# A nanobody against the BRCT domain of Mesoplasma florum DNA ligase

The nanobody covered a mostly helical face of the BRCT domain of Mesoplasma florum DNA ligase, where aromatic and aliphatic side chains lay among charged ones beside a short loop. All structures and effects described here were computed, and none was confirmed by experiment.

Target sequence: NTESTISEKSFVITGTLSESRDYFKDIIELNNGKVIGSVSKKTDYVLAGENAGSKLTKAEELNVKVINEEEFFAILKGE

Starting nanobody sequence: QVQLQESGGGLVQAGGSLRLSCAASGSIDDFNHMGWYRQAPGKQRELVAHSIGGDQTAYADSVKGRFTISRDNAKNTVYLQMNSLKPEDTAVYYCNAISVSGYGRPTHYWGQGTQVTVSS

Predicted complex (target, then binder):
């Protein structure tokens, strides 16, 4: 199957990552994912870097899955 | 330490083709993500094509059907076959590779770029 593992999935990006937010946003969007600005119960993932703050707290409150960069690339690869 | 070197750029007439190569010196495992970006003067760098794990690819809408990314893992090389080139494809093309070690933040590698100029 050629469809990306993150197709139609929504992401909130927070914290300090190894590259800019636009770098990750471009990858997500190229693979038919969506980047949104706030966490809701419909959010599929929070991609969290260092010092992620209140968006992590919101993700925990709403049972939204939080992933780091390594996990993001593993998901993208289908692992 | 991995270094990336792009090649294959040049001047080509609209409608023509070029094949870019990005060779990695040093060791990159088979699961690195590799991609091509481009940047025209005065514009932001944009992601053009991405190879995920060697068999999944994604393309910007502006290049779908015209560009094909491929990899040769034995040579640690990624290619971008560019067909039906247009003047708006004129840019410096950069190779990007991501090494995911499993024990820290991914390491990102960037090449120095190769110029592609498409004349009308």
């Amino acid at each position: 199957n050629t469809e990306s593992t993150i197709s139609e999935k929504s992401f909130v990006i927070t914290g300090t990552l190894s590259e800019s937010r636009d770098y990750f946003k471009d990858i997500i969007e190229l693979n038919n994912g969506k980047v949104i600005g706030s966490v809701s119960k419909k959010t599929d993932y929070v991609l969290a870097g260092e010092n992620a703050g209140s968006k992590l707290t919101k993700a925990e409150e709403l049972n939204v899955k939080v992933i780091n960069e390594e996990e993001f690339f593993a998901i993208l690869k289908g692992e | 330490q991995v270094q990336l070197q792009e090649s294959g750029g040049g001047l080509v007439q609209a409608g023509g083709s070029l094949r870019l190569s990005c060779a990695a010196s040093g060791s990159i495992d088979d699961f690195n993500h590799m991609g091509w970006y481009r940047q025209a003067p005065g514009k932001q760098r944009e992601l053009v094509a991405h190879s995920i794990g060697g068999d999944q690819t994604a393309y910007a809408d502006s290049v779908k059907g015209r560009f094909t990314i491929s990899r040769d893992n034995a040579k640690n090389t990624v290619y971008l076959q560019m067909n039906s080139l247009k003047p708006e494809d004129t840019a410096v093309y950069y190779c990007n590779a991501i090494s995911v070690s499993g024990y820290g933040r991914p390491t990102h590698y960037w090449g120095q770029g190769t110029q592609v100029t498409v004349s009308s």

Residues were numbered sequentially along each chain, without an antibody numbering scheme. Each mutant was made from the current lead, the best design up to that point, and compared with it.

## 1. A58P, Y59D and G104L

This mutant, with A58P and Y59D in CDR2 and G104L in CDR3, was predicted to bind far worse than the starting design. The binder's Ala58 had rested against target Leu30, which proline hardly reached. Position 59 still only grazed Leu30, and Leu104 lost glycine's faint contact with target Glu70. Proline may have strained the backbone, but no substitution could be blamed individually.

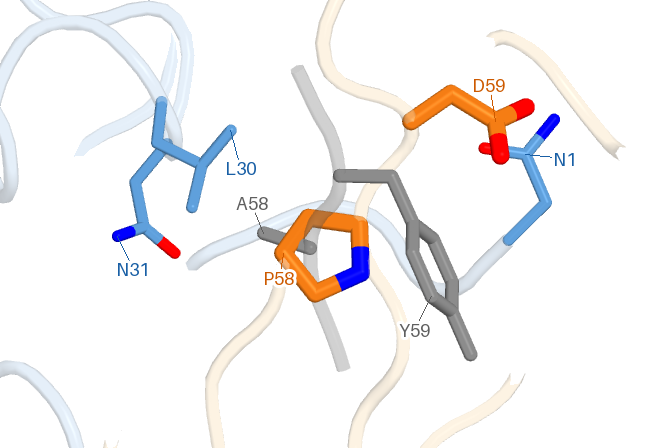
A58P and Y59D near target Asn1, Leu30 and Asn31, with old side chains in gray, new ones in orange and target residues in blue. These views use one predicted model apiece and draw its polar contacts as dashes; a bond that most other predictions lack is treated as absent in the text.

## 2. G54P

G54P in CDR2 left predicted binding about the same. Neither glycine nor proline made lasting contact with the target, and the loop apparently tolerated a stiffer residue here.

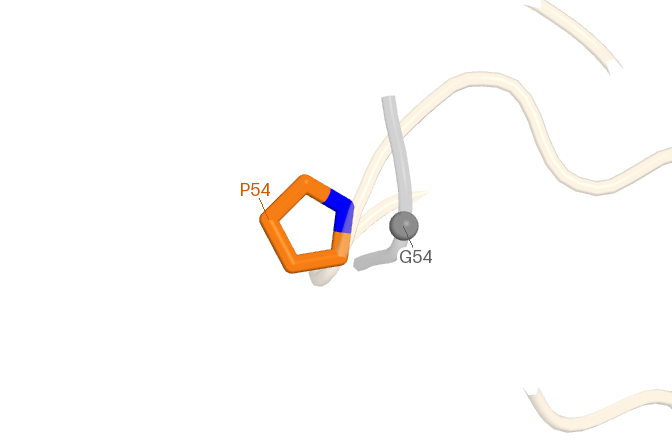
G54P, with no target residue close enough to be drawn.

## 3. R105E

The predicted effect of R105E in CDR3 was neutral. Arginine had formed a salt bridge with target Glu69, hydrogen-bonded to the Leu17 backbone and lain against Ser18. Glutamate gave these up and put a like charge near Glu69, while binder His108 gained contact with target Phe73. Arginine's contacts may have been worth little, as is common for polar interactions exposed to water.

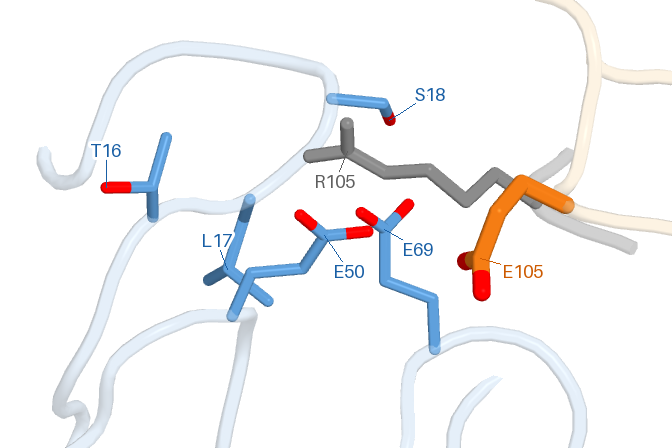
R105E beside target Leu17, Ser18 and Glu69.

## 4. I52V

With I52V in CDR2, the modelled interaction was essentially unchanged. Isoleucine had touched target Leu76, and the shorter valine touched both Leu76 and Lys77. The extra carbon of isoleucine seemed dispensable.

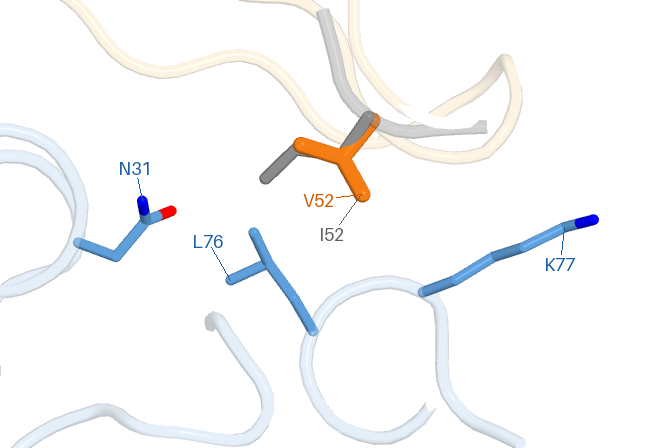
I52V near target Asn31, Leu76 and Lys77.

## 5. F31Y

F31Y in CDR1 made no appreciable difference to predicted binding. Neither ring engaged the target steadily, so the added hydroxyl had no evident partner there.

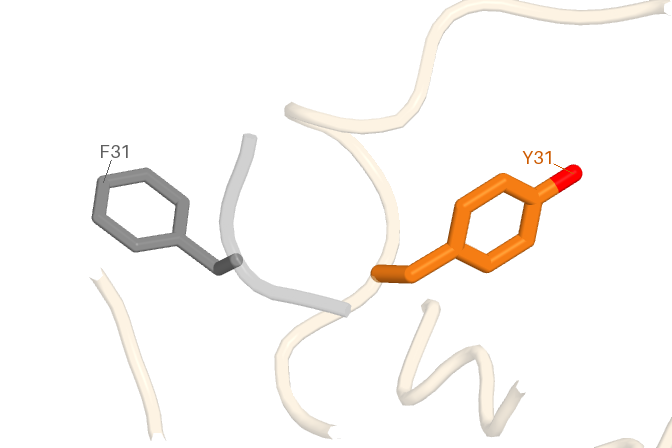
F31Y, with the old binder laid onto the new pose and no target residue near enough to be drawn.

## 6. N32D, H33L and I98Y

Combining N32D and H33L in CDR1 with I98Y in CDR3 gave a better predicted binder, which became the current lead. Asn32 had made no stable contact, whereas Asp32 formed a salt bridge with target Lys77. Leu33 kept histidine's contact with target Phe73 but not Leu76, and Tyr98 kept isoleucine's contact with Phe73 but not Tyr23.

Binder His50 also gained packing against target Leu30 and a hydrogen bond to Asn31, while binder Pro106 left Phe73. The new charge pair and the altered hydrophobic packing were both plausible contributors, but their shares could not be separated.

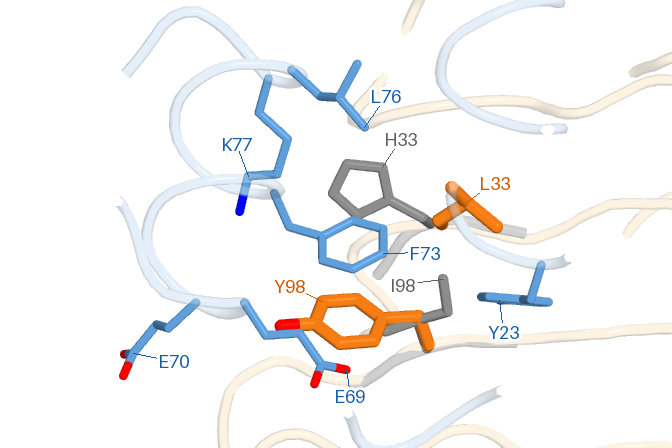
I98Y and H33L among target Tyr23, Glu69, Phe73, Leu76 and Lys77.

## 7. H50F

H50F in CDR2 was predicted to destabilize the complex. Histidine had lain against target Ile27 and Leu30 while hydrogen-bonding to Asn31. Phenylalanine kept the packing and extended it to Asn31 and Leu76, but could not form the hydrogen bond. The larger, nonpolar ring probably fitted this partly polar site less well, despite its wider reach.

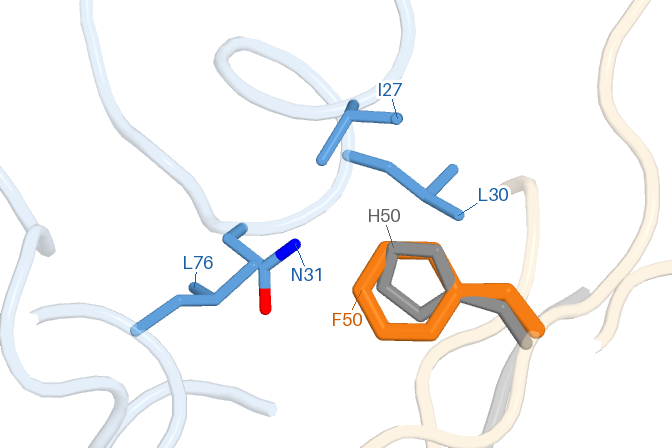
H50F against target Ile27, Leu30, Asn31 and Leu76.

## 8. I52L

The modelled interaction got stronger with I52L, and this CDR2 substitution was carried forward. In the current lead, isoleucine had already touched target Leu76 and Lys77, and leucine did the same, while binder Gln56 gained packing against Lys77. Leucine branches farther from the backbone than isoleucine or valine, which may have improved the fit at the end of this target helix.

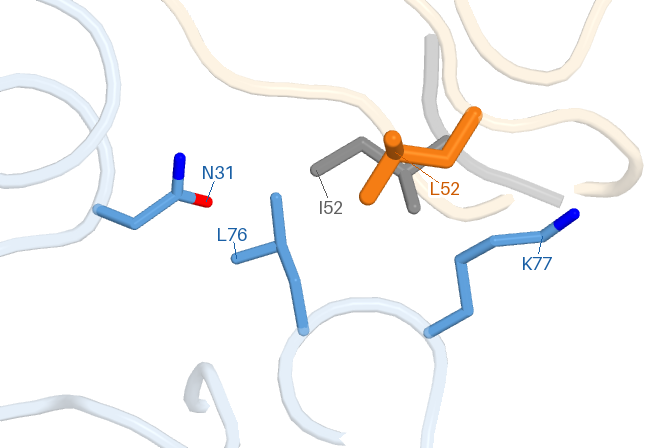
I52L beside target Asn31, Leu76 and Lys77.

## 9. H50Y

The H50Y mutant was a poorer predicted binder. Tyrosine preserved the hydrogen bond to target Asn31 but lost histidine's packing on Ile27 and Leu30. Elsewhere in the binder, Asp32 gained packing against target Lys77 and Val100 drew away from Phe73. Taken with H50F, this suggested that the site suited a compact ring able to pack and hydrogen-bond at once.

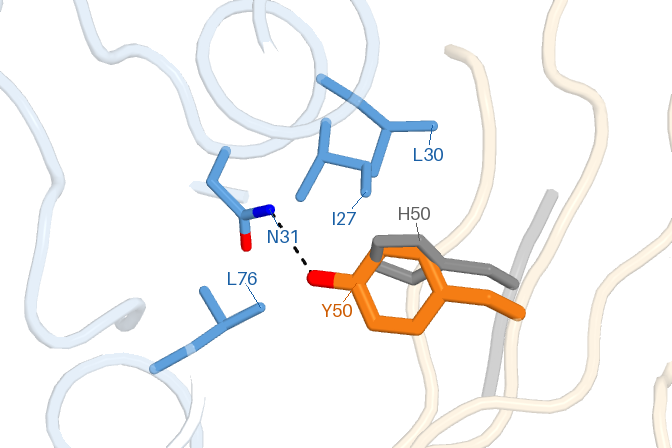
H50Y near target Ile27, Leu30, Asn31 and Leu76.

## 10. P106L

P106L in CDR3 was predicted to bind about as well as the current lead. Leucine retained proline's contact with target Glu69 and also reached Ser18, while binder Val100 lost touch with Phe73. Extra hydrophobic bulk probably had little to gain beside these polar target residues.

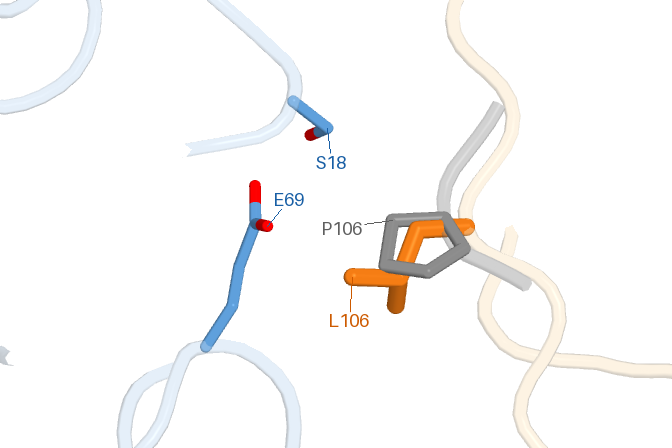
P106L next to target Ser18 and Glu69.

## 11. N96Y

For N96Y in CDR3, the predicted effect was strongly negative. Asparagine had both packed against target Tyr23 and hydrogen-bonded to it, whereas tyrosine only packed. Binder His50 lost contact with target Ile27, and Val100 with Phe73. Target Glu69 lost a hydrogen bond from binder Tyr98 and gained one from His108. These scattered changes suggested that the bulky ring disturbed the surrounding interface as well as removing a well-placed polar contact.

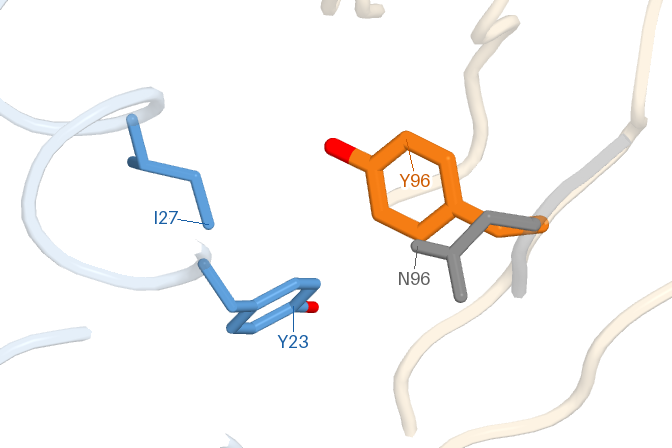
N96Y beside target Tyr23 and Ile27.

## 12. A58F, Y59L and P106V

A58F and Y59L in CDR2, together with P106V in CDR3, were predicted to destabilize the complex severely. Phe58 reached beyond alanine's partner, target Leu30, to Ser4 and Asn31. Leu59 skimmed Leu30 as tyrosine had, and Val106 touched target Ser18 instead of Glu69.

Binder Asp32 and Tyr98 found new contacts with target Phe73 and Ser18, respectively, but CDR2 loosened: His50 left target Ile27, Leu52 left Lys77, and Gln56 lost its hydrogen bond to the Lys77 backbone. The large ring at position 58 might have wedged this region away, although that substitution was not tested alone.

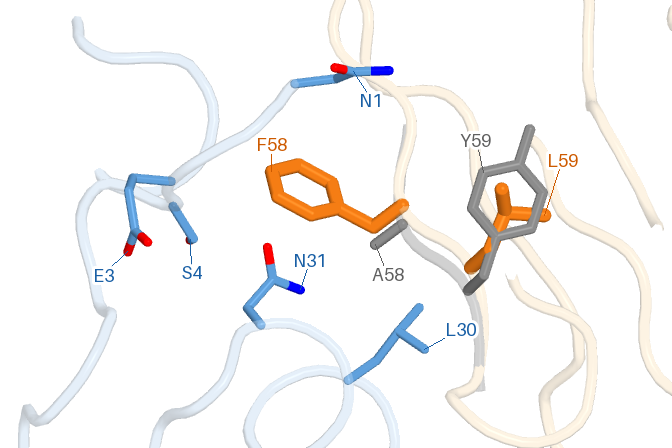
A58F and Y59L near target Ser4, Leu30 and Asn31.

## 13. H108S

H108S in CDR3 was predicted to bind better and became the current lead. Histidine had hydrogen-bonded to target Ser18 and leaned on Ser18, Glu19 and Tyr23. Serine touched only Glu19, but formed a hydrogen bond with it. Target Phe73 meanwhile gained contact with binder Leu52 and lost it with Val100. A small hydroxyl donor may have suited the acidic loop better than a ring did, even though it covered less surface.

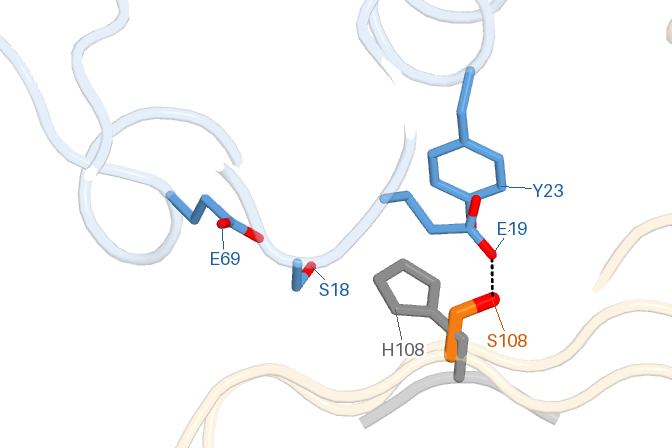
H108S near target Ser18, Glu19, Tyr23 and Glu69.

## 14. G53D, Y59F and T107L

G53D and Y59F in CDR2, with T107L in CDR3, had no clear net effect on predicted binding. Asp53 formed a salt bridge to target Lys77 where glycine had made no lasting contact. Phe59 replaced a glancing contact with target Leu30 by a backbone hydrogen bond to Asn1, and Leu107 lost threonine's slight contact with Ser18. Since binder Asp32 already paired with Lys77, another acid may have added little, though opposing effects could also have cancelled.

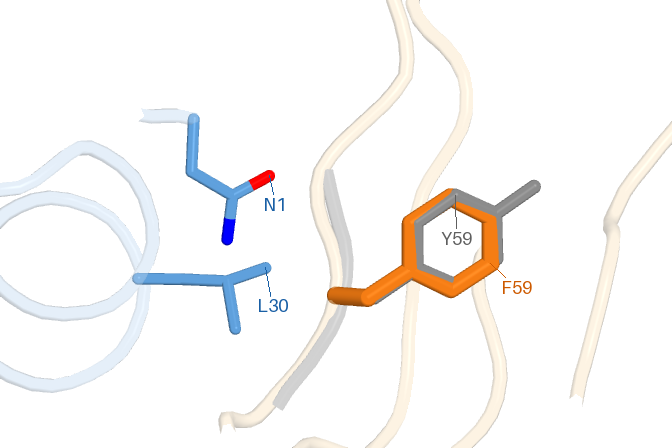
Y59F near target Asn1 and Leu30.

## 15. L52F

The L52F mutant was a comparable predicted binder. Phenylalanine kept leucine's contacts with target Leu76 and Lys77 but exchanged Phe73 for Asn31, while binder Val100 returned to Phe73. This CDR2 position evidently had room for a ring, without benefiting from it.

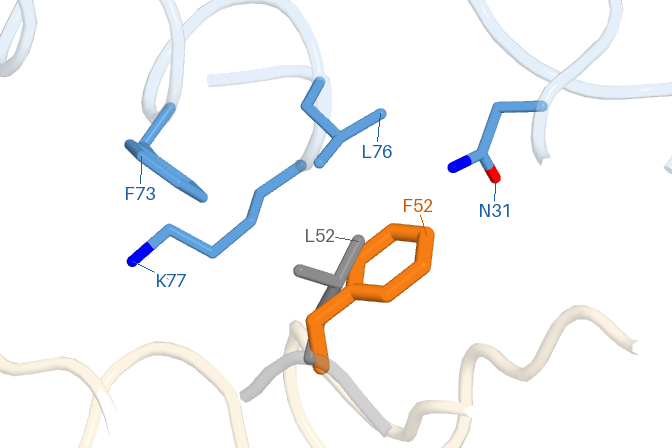
L52F among target Asn31, Phe73, Leu76 and Lys77.

## 16. Y59M

Y59M in CDR2 left the modelled interaction much as it was. Methionine, like tyrosine, only brushed target Leu30, and binder Val100 regained contact with Phe73. This tolerance pointed toward position 58 as the likelier source of the losses in mutants 1 and 12, without proving it.

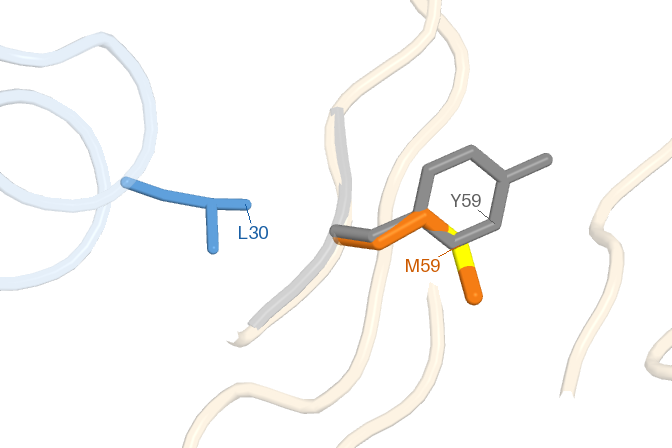
Y59M near target Leu30.

## 17. Y98F

Y98F in CDR3 was predicted neither to stabilize nor to destabilize the complex appreciably. In the current lead, tyrosine had packed against target Tyr23 and Phe73 and hydrogen-bonded to Glu69. Phenylalanine lost that bond, kept both aromatic partners and added Phe24, while binder Val100 replaced Leu52 against Phe73. The hydroxyl appeared dispensable, perhaps because the added packing made up for it.

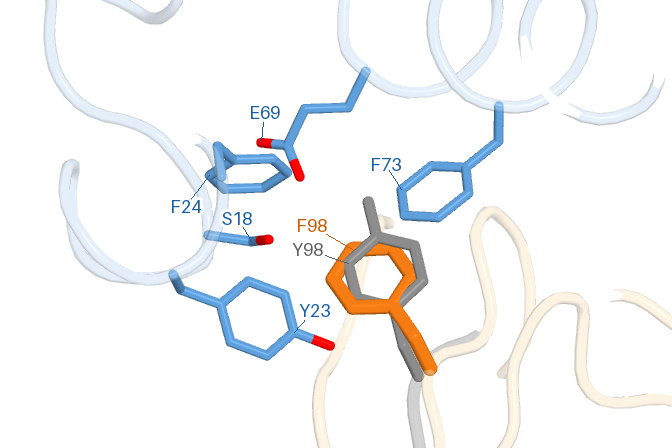
Y98F among target Tyr23, Phe24, Glu69 and Phe73.

## 18. V100N

Predicted binding stayed about level with V100N in CDR3. Asparagine lay against target Glu70 as valine had, and binder Leu52 lost contact with Phe73. A hydrophobic side chain did not seem necessary beside this acidic residue.

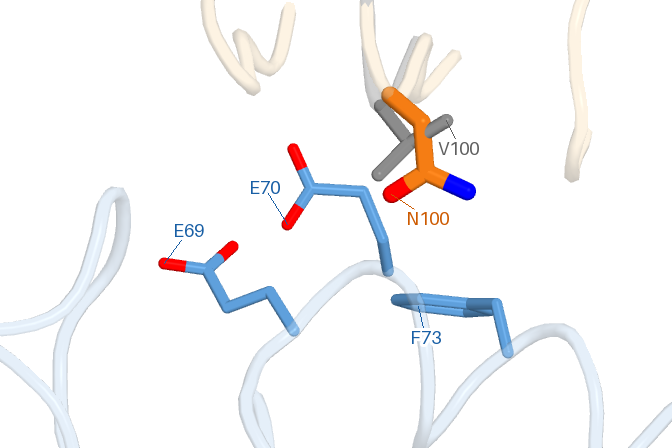
V100N near target Glu69, Glu70 and Phe73.

## The resulting design

The best design was mutant 13, which carried N32D, H33L, I52L, I98Y and H108S. It was predicted to bind far better than the starting nanobody, and its interface was modelled with confidence.

Final nanobody sequence: QVQLQESGGGLVQAGGSLRLSCAASGSIDDFDLMGWYRQAPGKQRELVAHSLGGDQTAYADSVKGRFTISRDNAKNTVYLQMNSLKPEDTAVYYCNAYSVSGYGRPTSYWGQGTQVTVSS

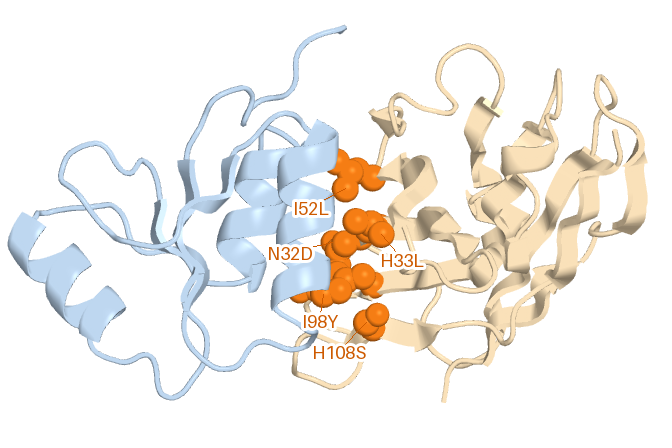
The whole final complex, with the target in pale blue, the binder in pale orange and the side chains that differ from the start as orange spheres.

## What this target wanted from a binder

The predictions favored hydrophobic cover for target Tyr23, Ile27, Leu30, Phe73 and Leu76. Binder Leu33, Leu52 and Tyr98 supplied much of it, along with framework Tyr37, Leu47 and Trp110, which were never varied. Position 52 did better with leucine than isoleucine and also accepted phenylalanine, while position 98 accepted tyrosine or phenylalanine.

They also favored compact polar residues at particular sites: binder His50 for target Asn31, Asn96 for Tyr23, and Ser108 for Glu19. Binder Asp32 complemented target Lys77, though its benefit was seen only in combination.

The substitutions to avoid, by these predictions, were larger aromatic rings at binder positions 50 and 96. Alanine remained the safer choice at 58, since both mutants that replaced it, alongside other changes, fared far worse. Changes at binder positions 31, 54, 100, 105 and 106, and methionine at 59, made little difference on their own. Overall, the predictions favored a close fit in size and polarity over simply touching more of the target.